The target is a CENP-V/GFA domain-containing protein from Nitrobacteraceae.

Target sequence: MNSVQPVLPMTGGCSCGAIRYEISSFPLLLYTCNCTDCQTASGSAFALNMPVATKDFHLLKGEPKGWRRPSPTGADVTSWFCRDCGGRIYGERAGRPESINIRAGTLDETRWLNPAAHMFMRSAQAWIQPAANAECHEIGPSDFRPLAEKWRAMWPEFFPQT

Starting binder sequence: GFFVNIDQYKDPKDVKKLMKELRKQIKEAENSGDPAMVATLHYLKQDLKEAKIRLKILEKEEKKK

Computed backbone of the complex, before any changes:
């Protein structure tokens, strides 16, 4: 419903309840990735990615299980799952400790989620029709600063004006 | 993601285009007096390093075909 607004701290977890978390700051961005790797990893149409500051992510209950995917480039990604039900909670990238990538669907309240952009639309499933004002990329931007600025402008009550 | 995930790039032409844009951003940040732009340098340089490795892998795979 359009009237549902996010509240800090945001809470979430896996479907079985063994993992619970909270996020004490507003997300840095929200976007879909439609690349074929994300389709395979999610078993779905796309991944809905919600990067948050690592320092503001807090596990309240449970210890997720990590699964590291090594890369010849050194860009290893570790995905973190509920040990009991297998729900994917977040990912982290080697060399990027300041943020983690939450799977936004694990939030308790998801009705406010509105992606700032859709990435890898070249491989998107044909039925995907983003909202009229959504920013779409065939692959992705090389410079994320304008997208981060757009995201902050969508949520001015959560970001200090300067 | 919020950062470039180079393993998602499957075509050498796309990696080359990305590398050109990363070099441009690195030069802009190095020449800037803006501390916010300078703070992005290490991420940009890491992305470029990963892209160089990715391009080499993709080009090697192309030669085997």
């Amino acid at each position: 419903m359009n009237s549902v607004q996010p509240v800090l701290p945001m809470t979430g977890g896996c479907s079985c309840g063994a993992i619970r978390y909270e996020i004490s700051s507003f997300p840095l961005l929200l976007y879909t990735c439609n690349c074929t790797d994300c389709q395979t990893a999610s078993g779905s149409a796309f991944a809905l990615n919600m990067p948050v500051a690592t320092k503001d992510f807090h596990l309240l209950k449970g210890e997720p299980k990590g699964w590291r995917r090594p890369s010849p480039t050194g860009a290893d990604v570790t995905s973190w799952f509920c040990r009991d039900c297998g729900g994917r909670i977040y990912g982290e990238r080697a060399g990027r400790p300041e943020s983690i990538n939450i799977r936004a669907g694990t939030l308790d309240e998801t009705r406010w989620l509105n992606p700032a952009a859709h990435m890898f639309m070249r491989s998107a499933q044909a039925w995907i029709q983003p909202a009229a004002n959504a920013e779409c990329h065939e692959i992705g931007p090389s410079d994320f600063r304008p997208l981060a600025e757009k995201w902050r402008a969508m949520w001015p009550e959560f970001f200090p004006q300067t | 993601g919020f950062f470039v995930n180079i393993d998602q790039y499957k075509d050498p032409k796309d990696v080359k285009k990305l590398m050109k844009e990363l070099r441009k951003q690195i030069k802009e940040a190095e020449n800037s007096g803006d501390p916010a732009m300078v703070a992005t340098l290490h991420y940009l340089k890491q992305d470029l390093k990963e892209a160089k490795i990715r391009l080499k892998i993709l080009e090697k795979e192309e030669k085997k075909k």

Every structure and every gain or loss in binding described here is a computed prediction, unconfirmed by measurement.

Would changing F to L at position 2, in the binder's N-terminal loop, make the binder better?

Result: Probably not; predicted binding looks unchanged. F2 rests against the target's L29, P51 and A148. Leucine keeps L29 and P51 and trades A148 for F144, so this hydrophobic patch seems not to need a ring. The starting design remains the running best.

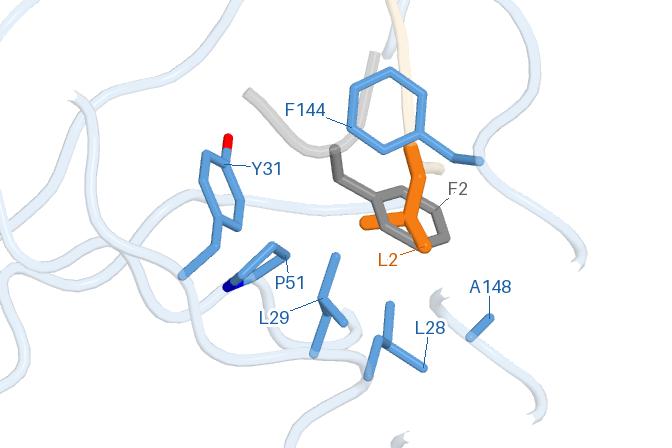
F to L at position 2 near target L29, P51, F144 and A148, with the old side chain gray, the new one orange and target residues blue. Throughout, dashed lines are the polar contacts of just the one model drawn; a bond that most other predictions lack is treated as absent in the text.

Suppose someone swapped E to Q at position 50, in the binder's second helix. Would that be an upgrade for binding?

Result: No, the prediction is more of a wash. E50 forms a salt bridge with target R93 and lies against T73 and A75. Glutamine reaches the same residues and hydrogen-bonds to R93, which apparently serves as well as the charge.

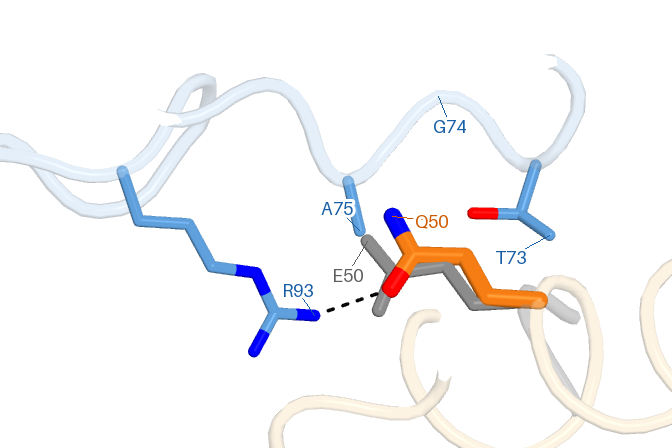
E to Q at position 50, with target T73, A75 and R93.

Where does a design with Y to F at position 9 and Q to H at position 46 stand relative to the running best?

Result: Behind it in predicted binding. In the binder's loop, F9 keeps the tyrosine's contacts with target F120 and I139. In the second helix, Q46 only grazes target R96, and histidine finds no lasting partner. The binder's F3 also leaves R93 and R96 for F144. Neither edit can be singled out as the cause.

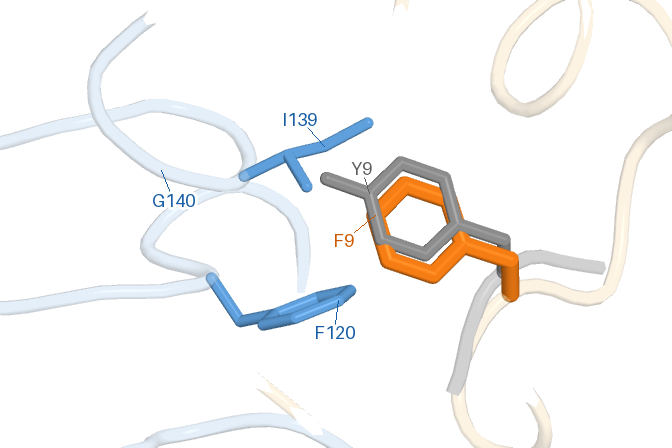
Y to F at position 9, with target F120, I139 and G140.

Would F to R at position 2, together with E to Q at position 50, improve the binder?

Result: Probably not; it looks far worse, and the modelled binder has no reliable placement on the target. Since Q50 is tolerated alone, suspicion falls on R2, which would bring a charge to the hydrophobic patch around target L29 and P51.

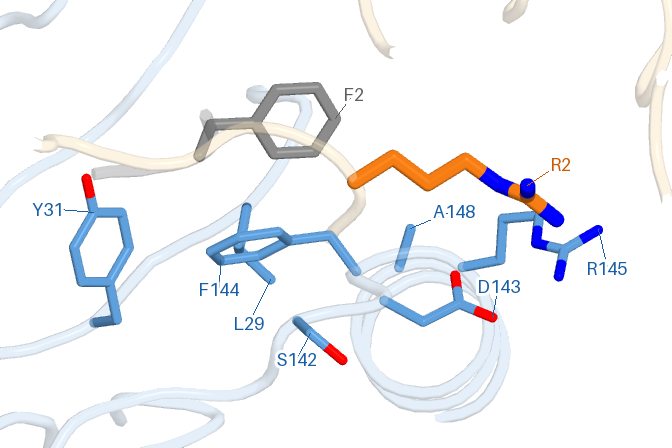
F to R at position 2, laid onto the earlier design's pose, with target L29, Y31, F144 and A148.

Suppose G to I at position 1 were swapped in. Would that be an upgrade?

Result: No, computed binding is about even. The binder's terminal glycine has no stable contact, and isoleucine merely brushes target S99, so the added bulk finds little to grip. The salt bridge from binder E28 to target R145 and the backbone hydrogen bond from binder Y43 to R96 both go, without evident cost.

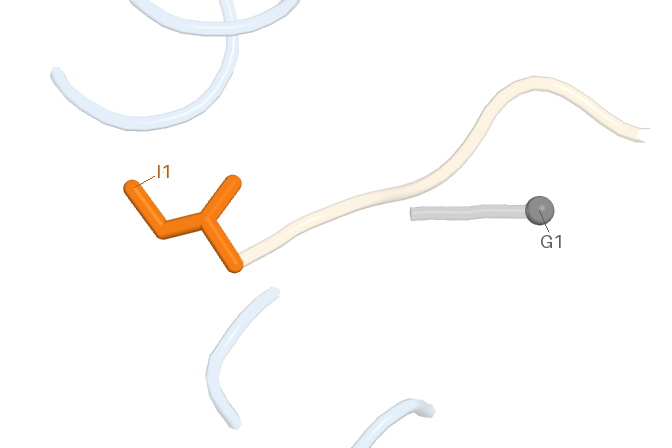
G to I at position 1, with the old binder laid onto the new pose and no target residue close enough to draw.

Where does I to Y at position 6 leave the design relative to the running best?

Result: It is predicted to fall behind. I6, in the binder's loop, sits against target T73, while tyrosine settles on nothing. Binder E50 also loses its contact with nearby A75. A compact, branched side chain probably fits this target loop better than a long aromatic one.

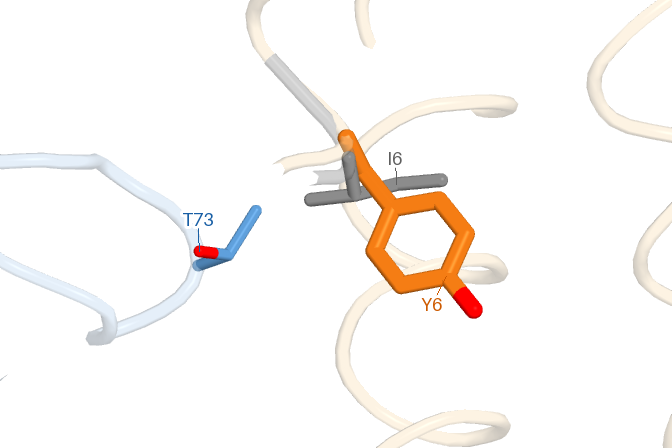
I to Y at position 6, with target T73.

Would F to L at position 3 plus V to K at position 4 make a better binder?

Result: Probably not; the prediction is far worse and gives no trustworthy binding arrangement. In the running best, the binder's F3 lies against target R93 and R96, and the backbone of V4 hydrogen-bonds to R93. Lysine could be repelled by these arginines, though this design alone cannot separate the two edits.

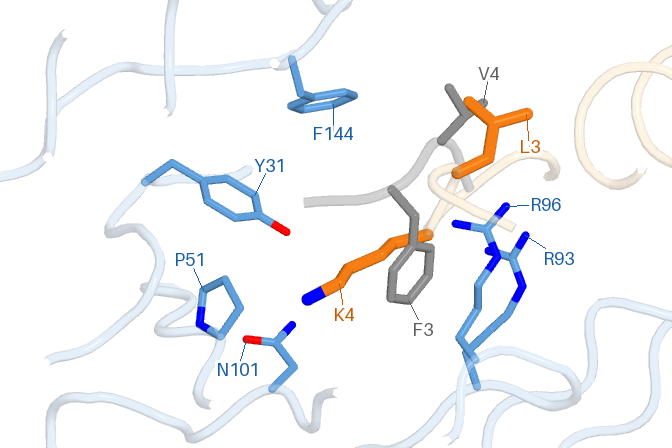
F to L at position 3 and V to K at position 4, laid onto the earlier design's pose, with target R93, R96 and F144.

Suppose someone swapped E to N at position 21, in the binder's first helix. Would binding benefit?

Result: No, it comes out as a wash in the model. Glutamate and the shorter, neutral asparagine both touch target S142, so the charge seems dispensable. A hydrogen bond from binder Q25 to S142 is lost with no clear penalty.

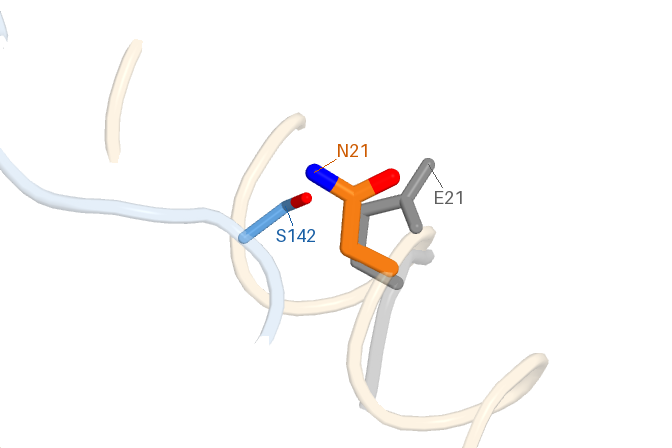
E to N at position 21, with target S142.

How does a design with D to N at position 14 and R to M at position 54 compare with the running best?

Result: It is predicted to be far behind. In the binder's first helix, N14 still touches target I139 but gives up the aspartate's salt bridge with R122. In the second helix, M54 sits more firmly against target T73 than arginine does. The binder's F2 also leaves L29 and P51. The missing salt bridge is a plausible cause, but neither edit is tested alone.

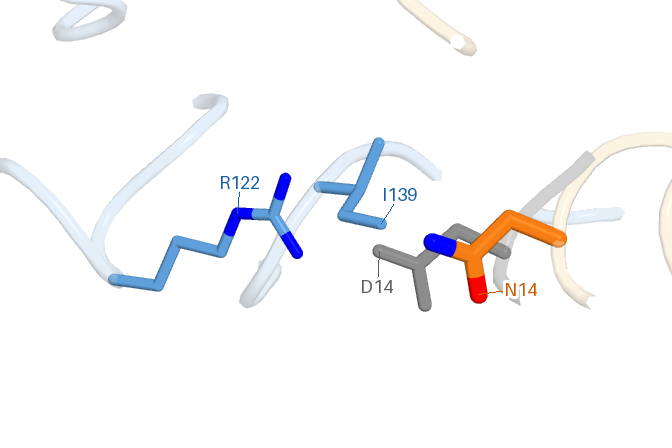
D to N at position 14, with target R122 and I139.

Would F to Y at position 2 make the binder better?

Result: Probably not; computed binding is much the same. Tyrosine leaves target L29, P51 and A148 and leans on F144. As with leucine, a largely nonpolar side chain seems able to find an adequate resting place in this patch.

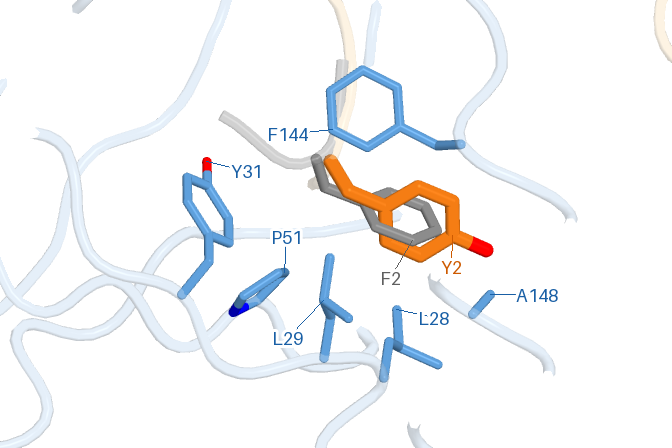
F to Y at position 2, with target L29, P51, F144 and A148.

Suppose F to L at position 3 were the only edit. Would that be an upgrade?

Result: No, a predicted wash. Leucine only skims target R93 and F144, so the ring's contacts with R93 and R96 appear expendable. This points to K4, alone or in combination with L3, as the trouble in the earlier paired design.

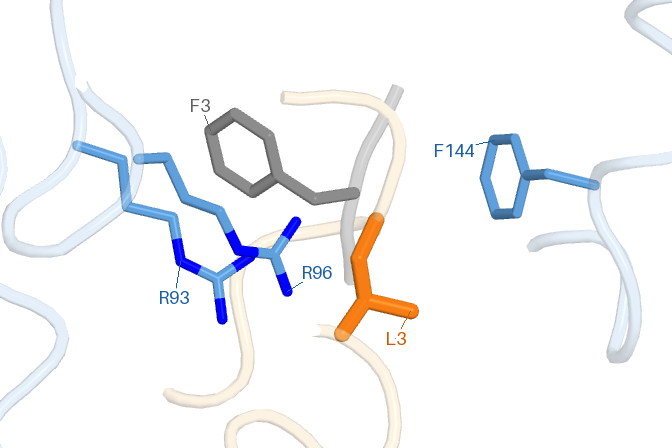
F to L at position 3, with target R93, R96 and F144.

Where does a design with L to F at position 18 and R to Y at position 54 stand against the running best?

Result: Behind it, according to the prediction. L18, in the binder's first helix, rests against target S142, which phenylalanine hardly reaches. Y54, like the arginine, only grazes target T73. Binder D7 gains a salt bridge with R69, but I6 comes off T73 and F3 off R93 and R96. The rings may fit poorly, though the blame cannot be divided.

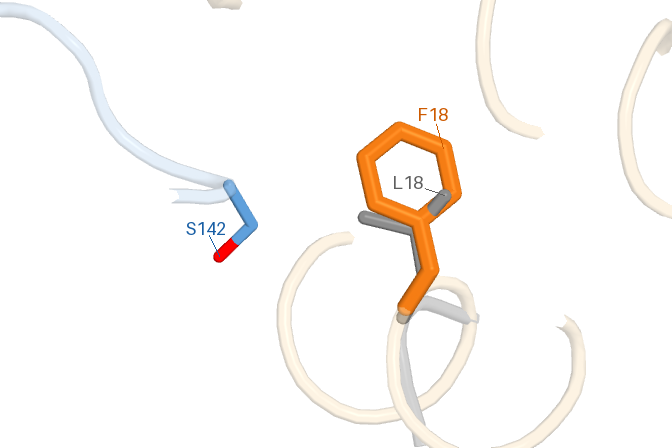
L to F at position 18, with target S142.

Would Q to M at position 25, in the binder's first helix, improve binding?

Result: Probably not; it looks unchanged in the model. Methionine stays against target S142 and D143 but cannot make the glutamine's hydrogen bonds to S142. The binder shifts, with F2 leaving target L29 and P51 and F3 moving onto L29, Y31 and M119. These new contacts may offset the losses.

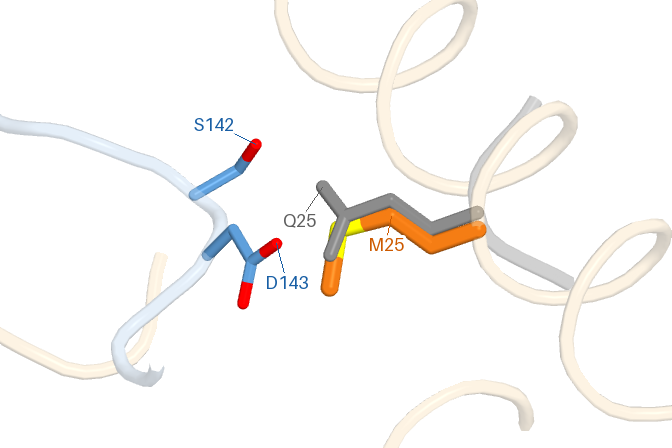
Q to M at position 25, with target S142 and D143.

Suppose someone swapped F to G at position 3. Would that be an upgrade for binding?

Result: Yes, a predicted upgrade, and this design becomes the running best. Glycine gives up the ring's contacts with target R93 and R96, only brushing R96 and F144. However, binder V4 now reaches S142, and F2 nestles among L28, L29, P51 and F144 while its backbone hydrogen-bonds to R96 and S99. Glycine's flexibility may let the loop settle in a way that neither phenylalanine nor leucine allows. All later designs carry G3.

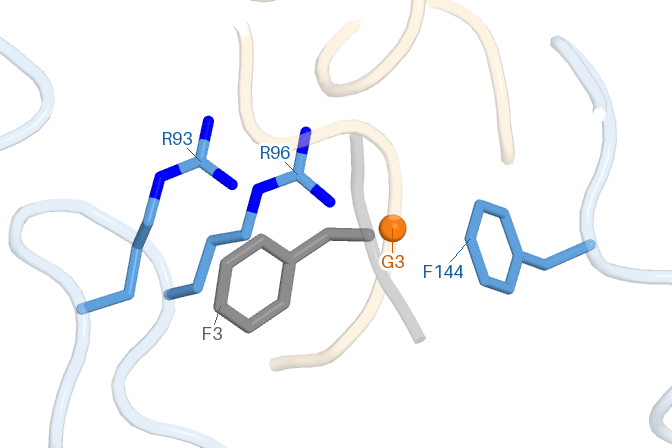
F to G at position 3, with target R93, R96 and F144.

Where do D to S at position 47 and R to N at position 54 put the design relative to the running best?

Result: Behind it in computed binding. In the binder's second helix, D47 forms salt bridges with target R93 and R96, whereas serine offers only a hydrogen bond to R96. R54 lies against T73 in the running best, but N54 scarcely reaches it, and binder I6 loses it too. Removing an acid beside the arginines is a likely cost, although either edit could contribute.

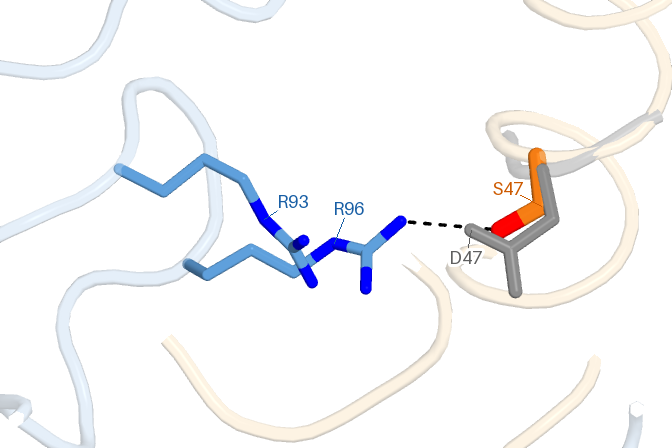
D to S at position 47, with target R93 and R96.

Would F to I at position 2 make the binder better?

Result: Probably not; the prediction is about the same. Isoleucine keeps target L28, P51 and F144 and the backbone hydrogen bond to S99, while losing L29 and the bond to R96. Again, hydrophobic character seems to matter more than exact shape.

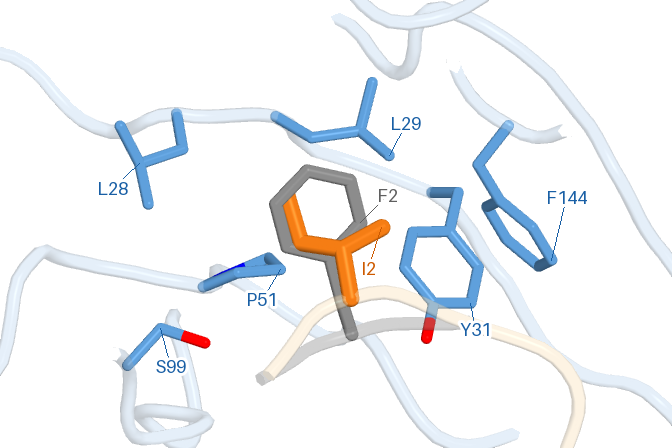
F to I at position 2, with target L28, L29, P51, S99 and F144.

Suppose E to Q at position 21 were swapped in. Would that help binding?

Result: No, the model calls it a wash. In the running best, E21 hydrogen-bonds to target S142, which glutamine only skirts. Meanwhile binder L22 meets S142 and Q25 gains a hydrogen bond to D143, so neighbors may make up the difference.

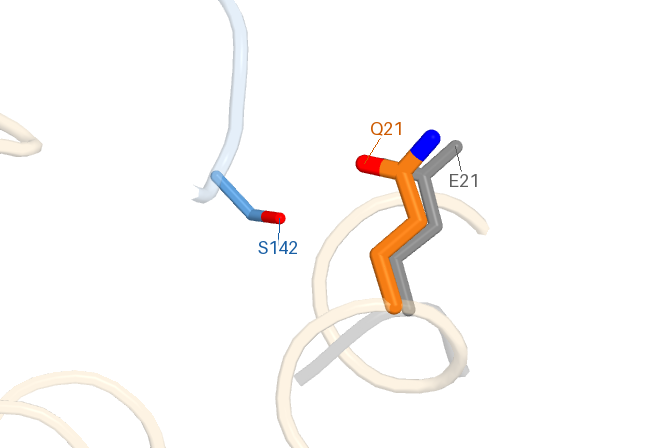
E to Q at position 21, with target S142.

How does Y to D at position 9 compare with the running best?

Result: It is predicted to be far behind, with no dependable position for the binder on the target. The ring of Y9 covers target F120 and I139. Aspartate would remove that cover and set a charge beside nonpolar side chains, which probably explains the large loss.

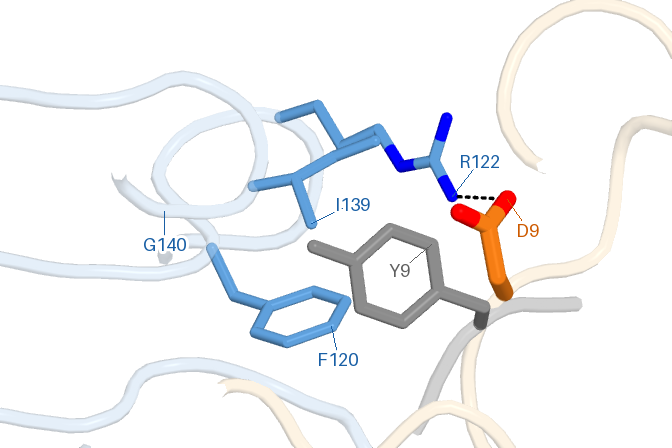
Y to D at position 9, with target F120, R122 and I139.

Would Q to N at position 25, together with L to F at position 44, make the binder better?

Result: Probably, yes; predicted binding improves, and this becomes the running best. The shorter N25 keeps a hydrogen bond to target S142 but lets go of D143. In the second helix, L44 has no lasting target contact, whereas F44 reaches D143. Binder L22 also takes over from E21 against S142. The ring may fill space that the glutamine vacates, but the gain can be credited only to the pair.

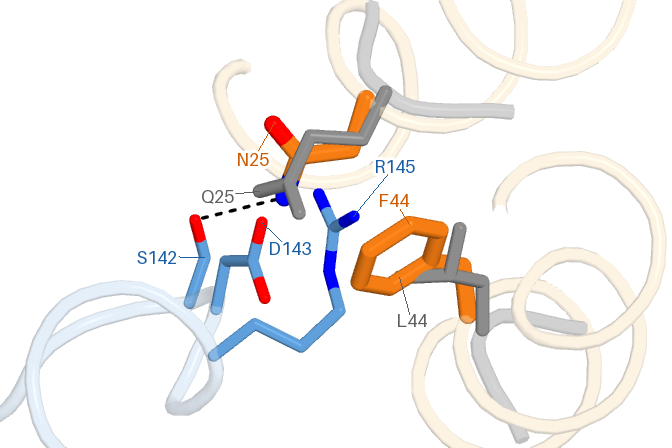
Q to N at position 25 and L to F at position 44, with target S142, D143 and R145.

The best design overall carries F to G at position 3, Q to N at position 25 and L to F at position 44. It is predicted to bind better than the starting design, and its interface is modelled with confidence.

Final binder sequence: GFGVNIDQYKDPKDVKKLMKELRKNIKEAENSGDPAMVATLHYFKQDLKEAKIRLKILEKEEKKK

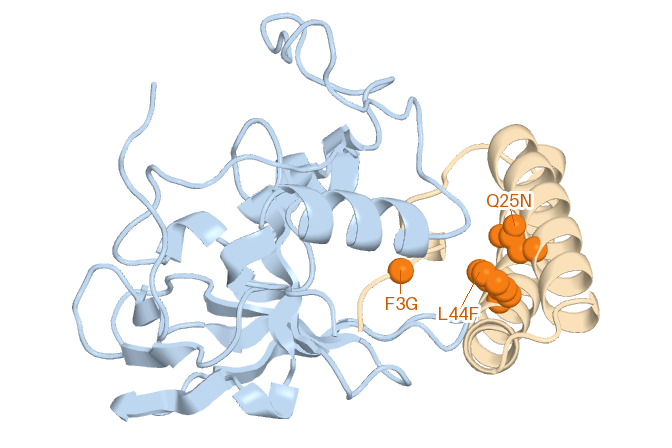
The whole final complex, with the target pale blue, the binder pale orange and the side chains that differ from the start as orange spheres.

What does this target want from a binder?

The predictions favor an N-terminal loop that lies close to the target, with the backbone at binder positions 1 and 2 hydrogen-bonding to target R96 and S99, and at position 4 to R93. Position 2 suits a largely hydrophobic side chain (F, L, I or Y) for the patch around target L28, L29, P51 and F144, and position 3 does best as glycine. A compact I6 suits target T73, and the ring of Y9 suits F120 and I139.

In the helices, the predictions favor keeping acids opposite the target's arginines, D14 for R122 and D47 for R96, though edits to these are only tested in pairs. Position 50 can face R93 as either E or Q. Around target S142 and D143, the favored set is L18 and L22 with the N25 and F44 pair, while position 21 accepts E, N or Q.

The clearest things to avoid are aspartate at position 9 and tyrosine at position 6. Paired edits also argue against a positive charge at position 2 or 4 and, less directly, against phenylalanine at position 18 or replacing R54.